# Tuning an antibody against serine O-acetyltransferase

The target is serine O-acetyltransferase from Sphingomonas sp., and the binder is an antibody Fv. Every structure and outcome here is computed, with rankings drawn from predicted interfaces instead of measured affinities.

Target sequence: MSAWRADLVACGRRPSVGQATVAWFLSPGFALACHYRAAHWAVARGRWGRVLALLIERRMIARFGCHVSAQARIGPGVRFPHPLGIVIGEGGFVGSRATIYQGVTLGRRWVEVADYPRLGDGVTLFCGATLLGAVFVPDGETIGAQRLMLGAAGREAASGARSPRAAAGLPV

Starting design: VH: EVKLVESGGGLVQPGGSLSLSCAASGFTFSEYHMTWVRQPPGKALEWLALIKSKEFIYTTEYSASVKGRFTISRDNSQSILYLQMNALRAEDSATYYCTRYDVFETKMDYWGQGTTLTVSS VL: DIQMTQSPASLSVSVGETVTITCRATKNVENFLAWYQQKQGRSPQLLVYAADNLADGVPSRFSGSGSGTQFSLRINSLQSEDFGNYYCQHNLDRPWTFGGGTKLEIK

Structure prediction before any mutation:
């Protein structure tokens, strides 16, 4: 659970409790990351931990207009330059050193299919980028503003339909 | 108990080939990145290759010193990591270690005992 | 590529002393830095990860510090089992690179 120190260093600060306290008040992106880290820690700690995680998620929504699920897996060193309107669903899987701008969504493509995006290390998602379903983003990639990427495999498996794009692993 | 055991080292001639394996146990193998690191006798460690976990669809990366000659692969059903080494050179002589990499803790936390490759001219 | 410069290359010290080993990166590696101990004839063992976190089972006399381009490993009250080689390693971008090592010997 040392990821908050990496998040702090990613903001350009020394990894100390004093610097974390300053960043909590002065760096809202770090504060969002801390809410996620606390919720993620809590969600693994039984019934009361799950309740605490839900309360932290509610505070996250109320304070930032963001919902980063406690169940999401986000590597250390995450940056949120503008922590506004970000949604990362419970199956989101993000490597280390990601930079996630405002209005980004990582979620399901289909309500009934629990497939989520998986992002490598050092990925940058520019504002409004929307990744839905089983989308894979390689290390170091930059996803442009307002880009829509859709995973195909889950709905097509559920519907019984086949798609050449899904068979090739391409976004739909 | 996490355990990594390398095997397959030996003596080869320059230009030859050899395949190393690493048997993994005590953890869910497919959930971790796996790496190979080597150490020439009396020298520092050198990272060689990485193969990613299932979540990253097992993509691979190589150091420049071995790219094109070495191939990292994994058998997730048997929990075995492989390193296929081709076009071997004298400078490839080293002890080879497999290691497990935890993306979220950013650590290579478990190392095997190593297997030794000697490339003699 | 990011290069790691480790100093000193060797130290000759007595049991009970405190030593500090330093590591400099050519580029900001944030806190993605690890320290390893390798005793003669053995495989490396993780001591410190993410610059300042002790690995499981590592005695509290070991500590890591630093961020960015400069890092230190400190060993307080050195014990006879602490002699051997020490390596730093960054794990920011691939290729991951190791320092040249520090040999810690009994005086």
């Amino acid at each position: 659970m040392s990821a908050w120190r990496a998040d702090l260093v990613a903001c350009g600060r020394r990894p100390s409790v004093g610097q974390a306290t300053v960043a909590w008040f002065l760096s809202p992106g770090f504060a969002l990351a801390c809410h996620y880290r606390a919720a993620h820690w809590a969600v693994a700690r039984g019934r009361w931990g799950r309740v605490l995680a839900l309360l932290i998620e509610r505070r996250m929504i109320a304070r930032f207009g963001c919902h980063v699920s406690a169940q999401a897996r986000i590597g250390p060193g995450v940056r949120f330059p503008h922590p506004l309107g970000i949604v990362i669903g419970e199956g989101g899987f993000v490597g280390s050193r990601a930079t996630i701008y405002q209005g980004v969504t990582l979620g399901r493509r289909w309500v009934e299919v629990a497939d989520y995006p998986r992002l490598g290390d050092g990925v940058t998602l520019f504002c409004g980028a929307t990744l839905l379903g089983a989308v894979f983003v390689p290390d170091g990639e930059t996803i442009g503003a307002q880009r829509l990427m859709l995973g195909a495999a889950g709905r097509e498996a559920a519907s019984g339909a086949r798609s050449p794009r899904a068979a090739a692993g391409l976004p739909v | 108990e996490v355990k990594l055991v390398e095997s397959g080292g030996g003596l080869v001639q320059p230009g030859g080939s050899l395949s190393l394996s690493c048997a993994a146990s005590g953890f869910t193998f497919s959930e971790y990145h796996m790496t190979w690191v080597r150490q020439p006798p009396g020298k520092a460690l050198e990272w060689l290759a990485l193969i990613k976990s299932k979540e990253f669809i097992y993509t691979t990366e190589y150091s420049a010193s071995v790219k094109g000659r070495f191939t990292i692969s994994r058998d997730n059903s048997q929990s075995i990591l492989y390193l296929q080494m081709n076009a071997l050179r004298a400078e490839d002589s080293a002890t080879y270690y497999c290691t497990r990499y935890d993306v979220f803790e950013t650590k290579m936390d478990y190392w095997g005992q190593g297997t030794t490759l000697t490339v003699s001219s | 590529d990011i290069q790691m410069t480790q100093s000193p290359a060797s130290l000759s010290v007595s049991v009970g002393e405190t030593v500090t080993i330093t590591c400099r990166a050519t580029k900001n590696v944030e806190n993605f830095l690890a320290w390893y101990q390798q005793k003669q004839g053995r495989s490396p063992q993780l001591l410190v990860y993410a610059a300042d976190n002790l690995a499981d089972g590592v005695p509290s006399r070991f500590s890591g510090s630093g961020s960015g381009t400069q890092f230190s490993l400190r060993i307080n009250s050195l014990q006879s089992e602490d002699f051997g080689n020490y390596y730093c390693q960054h794990n920011l971008d691939r290729p991951w690179t190791f320092g040249g090592g520090t040999k810690l010997e009994i005086k």

Numbering runs sequentially along each chain. Antibody residues are labelled VH or VL, and unlabelled residues belong to the target.

In the starting model, VH lies across target loops. VH Phe56 and VH Phe104 flank Phe93, while VH Phe56, VH Ile57 and VH Thr59 gather around Phe136. VL reaches from the helix bearing Arg5, Ala6 and Val9 to the loops bearing Pro76 and Arg97. Salt bridges join VL Asp52 to Arg5, VL Asp93 to Arg97, VH Lys52 to Asp139, and VL Arg94 to Asp121 and Asp139.

This design is the first running best. Each mutant is built on the running best and compared with it.

## 1. VL phenylalanine 32 to tyrosine

VL Phe32, in CDR-L1, rests against the target's Pro76, Ser96 and Arg97. The swap adds a hydroxyl to its ring.

The mutant ranks far worse and is set aside. Its placement on the target is uncertain, so no new contacts can be trusted. The ring may occupy a snug site that accommodates an extra polar group poorly.

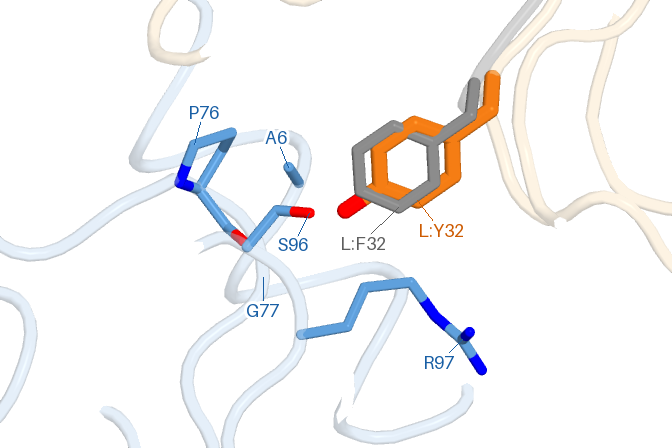
VL phenylalanine 32 to tyrosine near Pro76, Ser96 and Arg97, with the old side chain gray, the new one orange and target residues blue. The close-ups each come from a single predicted structure, whose polar contacts are dashed; the text goes by what most predictions agree on, which may be fewer bonds.

## 2. VH isoleucine 57 to valine

VH Ile57, in CDR-H2, leans on the target's Phe136. Valine keeps the branched shape with one carbon fewer.

This swap is predicted to impair binding severely, and isoleucine stays. No reliable complex emerges. Valine may meet the aromatic ring less well while offering nothing in return.

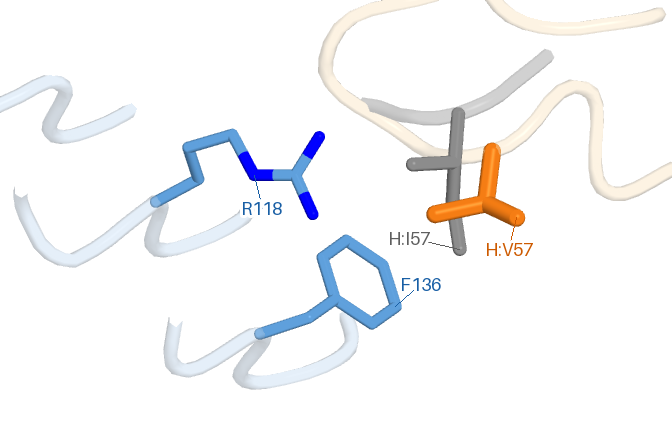
VH isoleucine 57 to valine, with Arg118 and Phe136.

## 3. VH glutamate 105 to glutamine

VH Glu105, in CDR-H3, only grazes the target's Met1. Glutamine has a similar size but no charge.

The mutant scores far below the running best, with no dependable docking, and is dropped. So faint a contact does not explain the loss, though the charge might help organize the loop.

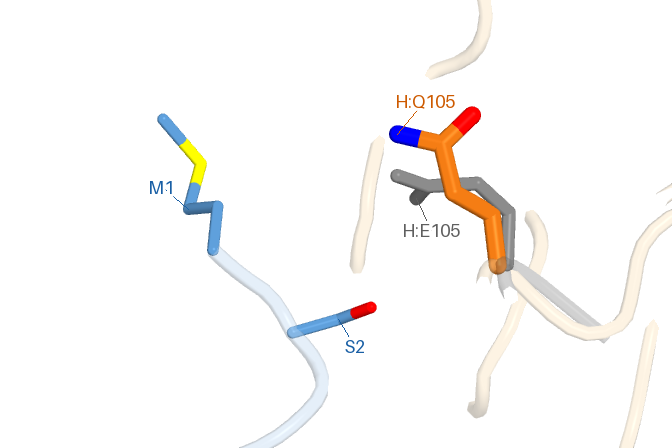
VH glutamate 105 to glutamine, with Met1 and Ser2.

## 4. VL alanine 50 to lysine

VL Ala50, in CDR-L2, makes marginal contact with the target's Ser2. Lysine puts a long, positive side chain in place of a methyl group.

The result is a poorer predicted binder, so alanine remains. The model cannot place it with confidence. Crowding is one possible cause, and extra positive charge in the loop that engages Arg5 is another.

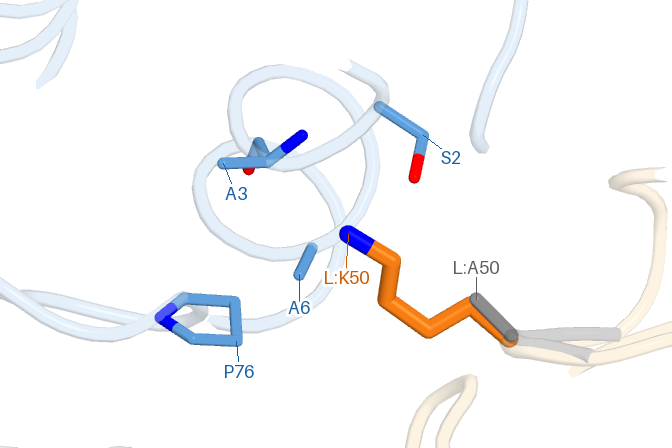
VL alanine 50 to lysine, laid onto the earlier design's pose, with Ser2, Ala3, Ala6 and Pro76.

## 5. VH lysine 54 to glycine

VH Lys54, in CDR-H2, just brushes the target's Arg118. Glycine removes the side chain altogether.

The mutant ranks much lower and is not kept. Its binding geometry is unresolved, and the old contact says little about why. Glycine may loosen the loop that presents VH Glu55 and VH Phe56.

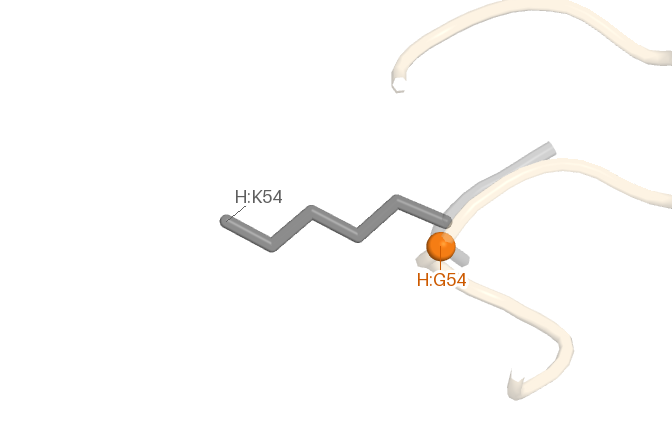
VH lysine 54 to glycine, with no target residue close enough to be drawn.

## 6. VH phenylalanine 104 to isoleucine

VH Phe104, in CDR-H3, covers the target's Arg73, Ile74, Gly75 and Phe93. Isoleucine is also hydrophobic, but smaller and branched.

Predicted binding is heavily impaired, and phenylalanine is retained. The mutant finds no trustworthy orientation. A flat ring probably spans this stretch of loop and meets Phe93 in a way that isoleucine cannot.

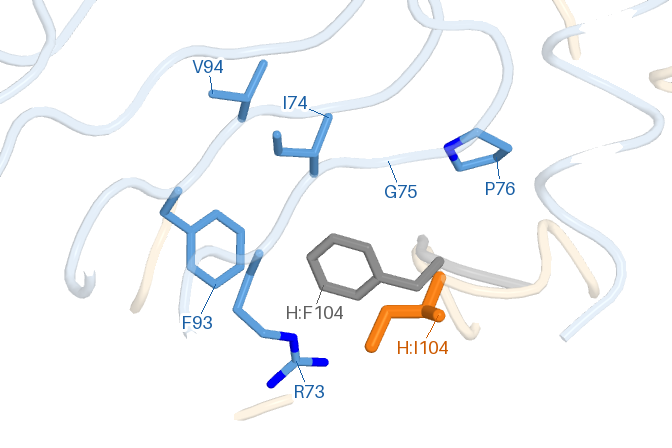
VH phenylalanine 104 to isoleucine, laid onto the earlier design's pose, with Arg73, Ile74, Gly75 and Phe93.

## 7. VL aspartate 52 to serine

VL Asp52, in CDR-L2, sits against the target's Arg5 and forms a salt bridge with it. Serine is shorter and neutral.

The mutant ranks far worse, leaving the starting design in place. Although the modelled complex is too uncertain to read, serine cannot supply the charge pairing, which likely anchors VL to the helix.

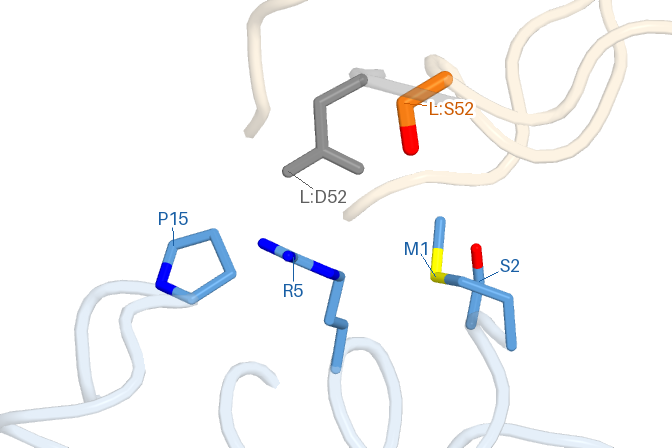
VL aspartate 52 to serine, with Met1, Ser2, Arg5 and Pro15.

## 8. VL asparagine 53 to aspartate and VL aspartate 93 to asparagine

VL Asn53, in CDR-L2, hydrogen-bonds to the target's Ser2 and Arg5. VL Asp93, in CDR-L3, pairs with Arg97. Together the swaps move a negative charge from one loop to the other.

The pair is predicted to improve binding, and this mutant becomes the running best. VL Asp53 keeps the Ser2 hydrogen bond, nestles against that residue and forms a salt bridge with Arg5. VL Asn93 retains only slight contact with Arg97. The charge may be more useful near Arg5, but neither swap is tested alone, so neither can take the credit.

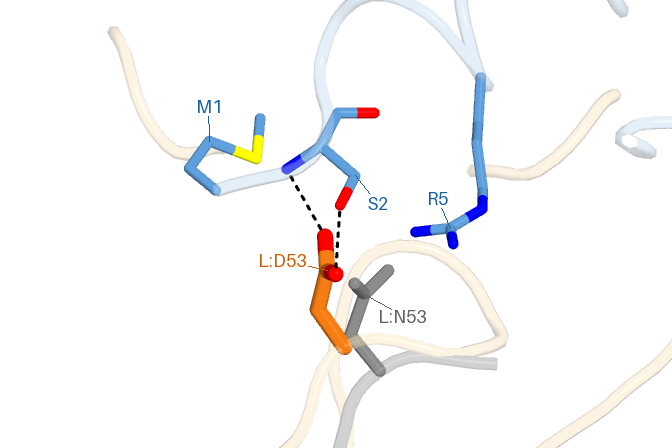
VL asparagine 53 to aspartate, with Met1, Ser2 and Arg5.

## 9. VH isoleucine 57 to proline

The residue lying against the target's Phe136 now changes to proline, whose ring restricts the backbone.

This mutant scores above the running best and replaces it. VH Pro57 still meets Phe136, and nearby VH Glu55 gains a salt bridge with Arg118. Since valine fared badly here, smaller size alone is an unlikely explanation. Proline may hold CDR-H2 in a favorable shape while preserving the nonpolar contact.

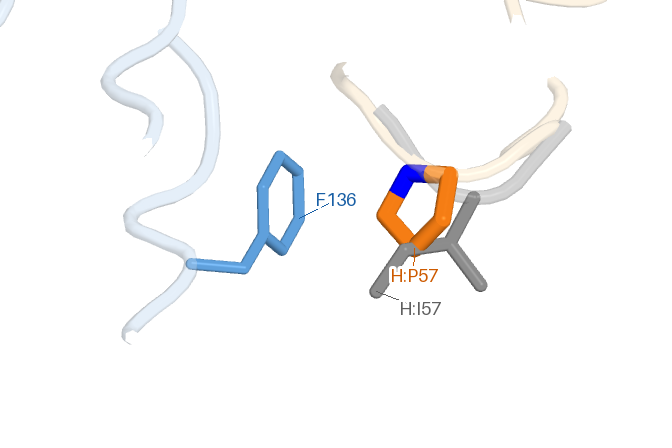
VH isoleucine 57 to proline, with Phe136.

## 10. VL glutamate 30 to tyrosine and VL phenylalanine 32 to tyrosine

In CDR-L1, VL Glu30 touches the target's Val9, and VL Phe32 lies on Pro76, Ser96 and Arg97. Both become tyrosine.

The double mutant is a much poorer predicted binder and is discarded. It settles into no credible pose. Tyrosine at VL position 32 was already unfavorable alone and could account for this, leaving the effect at VL position 30 unknown.

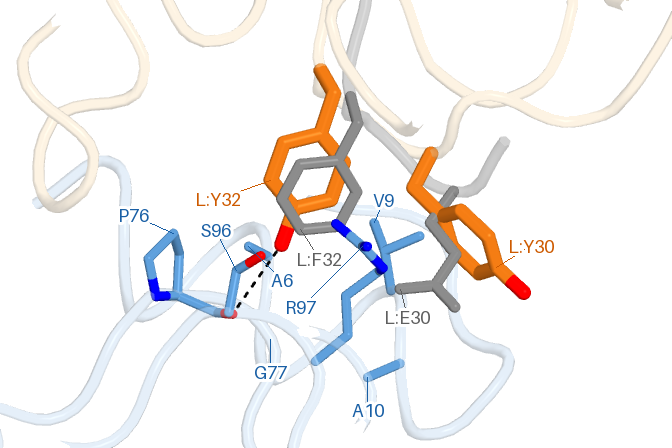
VL glutamate 30 and phenylalanine 32 to tyrosine, with Val9, Pro76, Ser96 and Arg97.

## 11. VH glutamate 55 to aspartate

VH Glu55, in CDR-H2, contacts the target's Phe93 and Arg118, making a salt bridge with the latter. Aspartate carries the same charge on a shorter side chain.

The two designs rank about level, so the running best keeps glutamate. VH Asp55 reproduces both contacts and the salt bridge, suggesting that either acid can reach the flexible arginine.

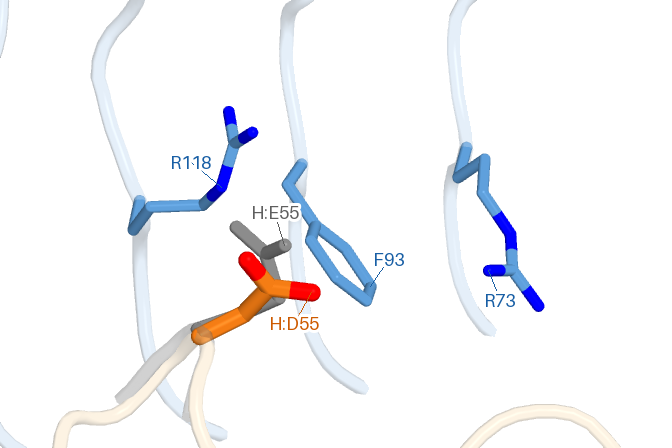
VH glutamate 55 to aspartate, with Arg73, Phe93 and Arg118.

## 12. VL phenylalanine 32 to tyrosine

This swap is now made alone on the current running best, where VL Phe32 still touches the target's Pro76, Ser96 and Arg97.

The mutant scores far lower and is rejected, but this time its contacts can be read. VL Tyr32 hydrogen-bonds to the Pro76 backbone and stays against Arg97, while giving up its packing with Pro76 and Ser96. VL Asp52 also loses packing with Arg5, as does framework VL Ser67 with Val9. Accommodating the hydroxyl seems to shift VL, costing more than one hydrogen bond repays.

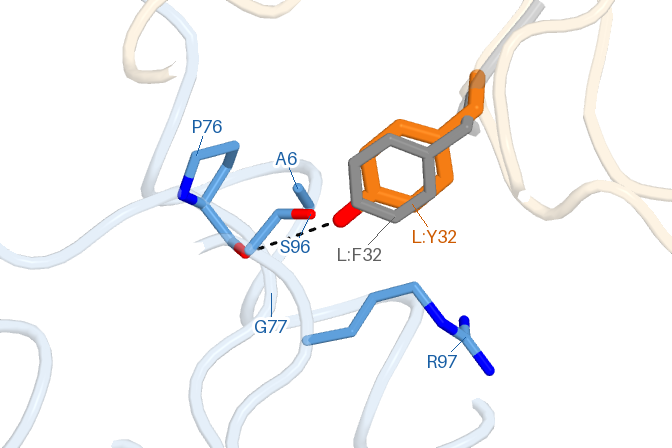
VL phenylalanine 32 to tyrosine, with Pro76, Ser96 and Arg97.

## 13. VL leucine 92 to proline

In the running best, VL Leu92 of CDR-L3 lies along the target's Arg97 and makes a backbone hydrogen bond to it. Proline constrains the backbone at this point.

The mutant ranks far lower and goes no further. VL Pro92 still touches Arg97, but the hydrogen bond disappears. VL Glu30 gains a salt bridge with Arg97, while VH Phe56 loses contact with Leu119. Proline probably bends CDR-L3 away from the geometry that the hydrogen bond needs.

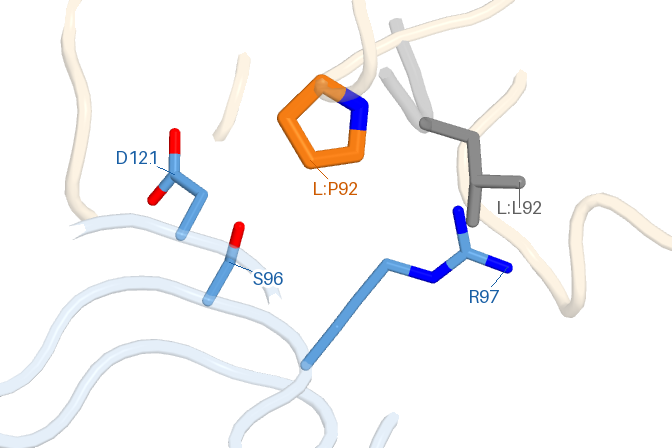
VL leucine 92 to proline, with Ser96, Arg97 and Asp121.

## 14. VL leucine 92 to phenylalanine

The same leucine, with its side-chain contact and backbone bond to the target's Arg97, is exchanged for a larger aromatic residue.

The mutant is a better predicted binder and takes over as the running best. VL Phe92 preserves both interactions, and its ring plausibly gives the arginine a broader surface to lie on. The gain comes even though VL Asp53 loses its salt bridge with Arg5, so that pairing appears dispensable.

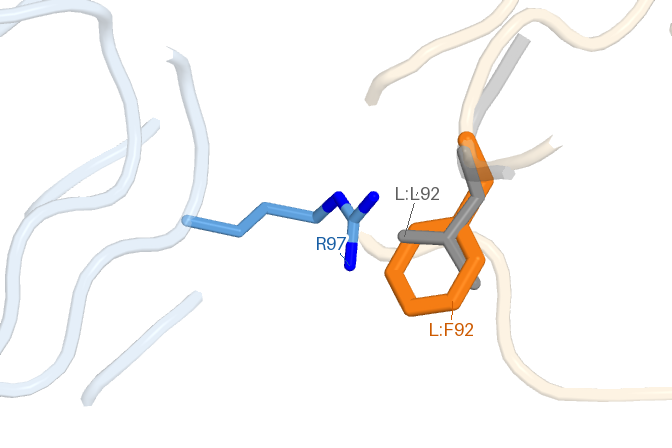
VL leucine 92 to phenylalanine, with Arg97.

## 15. VH lysine 52 to tyrosine

VH Lys52, in CDR-H2, forms a salt bridge with the target's Asp139. Tyrosine can donate a hydrogen bond but is uncharged.

The swap is predicted to impair binding, so lysine stays. VH Tyr52 hydrogen-bonds to Asp139 and rests against it. Elsewhere, VH Phe56 reaches Arg118, and salt bridges link VH Glu55 to Arg73 and VL Asp53 to Arg5. These additions apparently fail to replace the positive charge, perhaps because framework VH Glu61 also lies near Asp139 and would repel it.

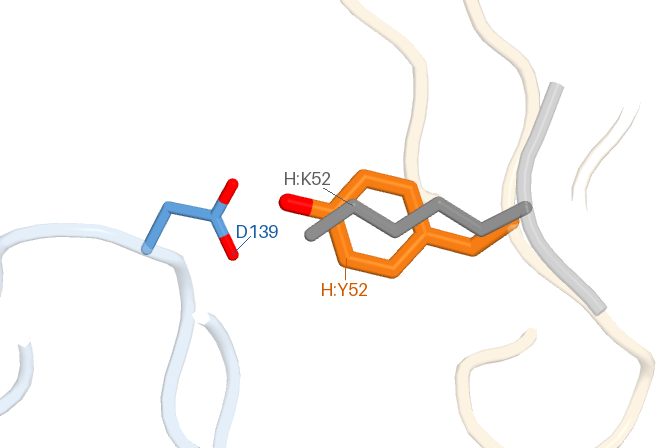
VH lysine 52 to tyrosine, with Asp139.

## What this target wants

The overall best is mutant 14, which carries VH Pro57, VL Asp53, VL Phe92 and VL Asn93. It ranks far better than the starting design, and its interface is predicted with confidence.

Final design: VH: EVKLVESGGGLVQPGGSLSLSCAASGFTFSEYHMTWVRQPPGKALEWLALIKSKEFPYTTEYSASVKGRFTISRDNSQSILYLQMNALRAEDSATYYCTRYDVFETKMDYWGQGTTLTVSS VL: DIQMTQSPASLSVSVGETVTITCRATKNVENFLAWYQQKQGRSPQLLVYAADDLADGVPSRFSGSGSGTQFSLRINSLQSEDFGNYYCQHNFNRPWTFGGGTKLEIK

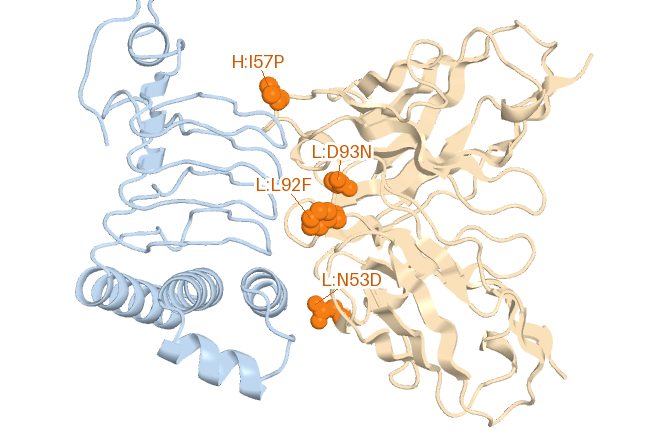
The whole final complex, with the target pale blue, the binder pale orange and the side chains that differ from the start shown as orange spheres.

The predictions favor phenylalanine at three tested positions: VH 104 against the target's Arg73, Ile74 and Phe93, VL 32 against Pro76, Ser96 and Arg97, and VL 92 along Arg97 with its backbone hydrogen bond intact. Proline suits VH 57 beside Phe136. VH Phe56 also carries part of this nonpolar surface, although it is never varied.

Around these contacts, the models favor complementary charges: VL Asp52 for Arg5, VH Lys52 for Asp139, and either acid at VH 55 near Arg118. VL Arg94, also unvaried, bridges Asp121 and Asp139. VL Asp53 and VL Asn93 are supported only as a pair.

The predictions argue against tyrosine at VL 32 or VH 52, proline at VL 92, valine at VH 57, isoleucine at VH 104, serine at VL 52 and lysine at VL 50. They also favor keeping VH Lys54 and VH Glu105, which hardly meet the target yet prove costly to replace with glycine and glutamine, respectively.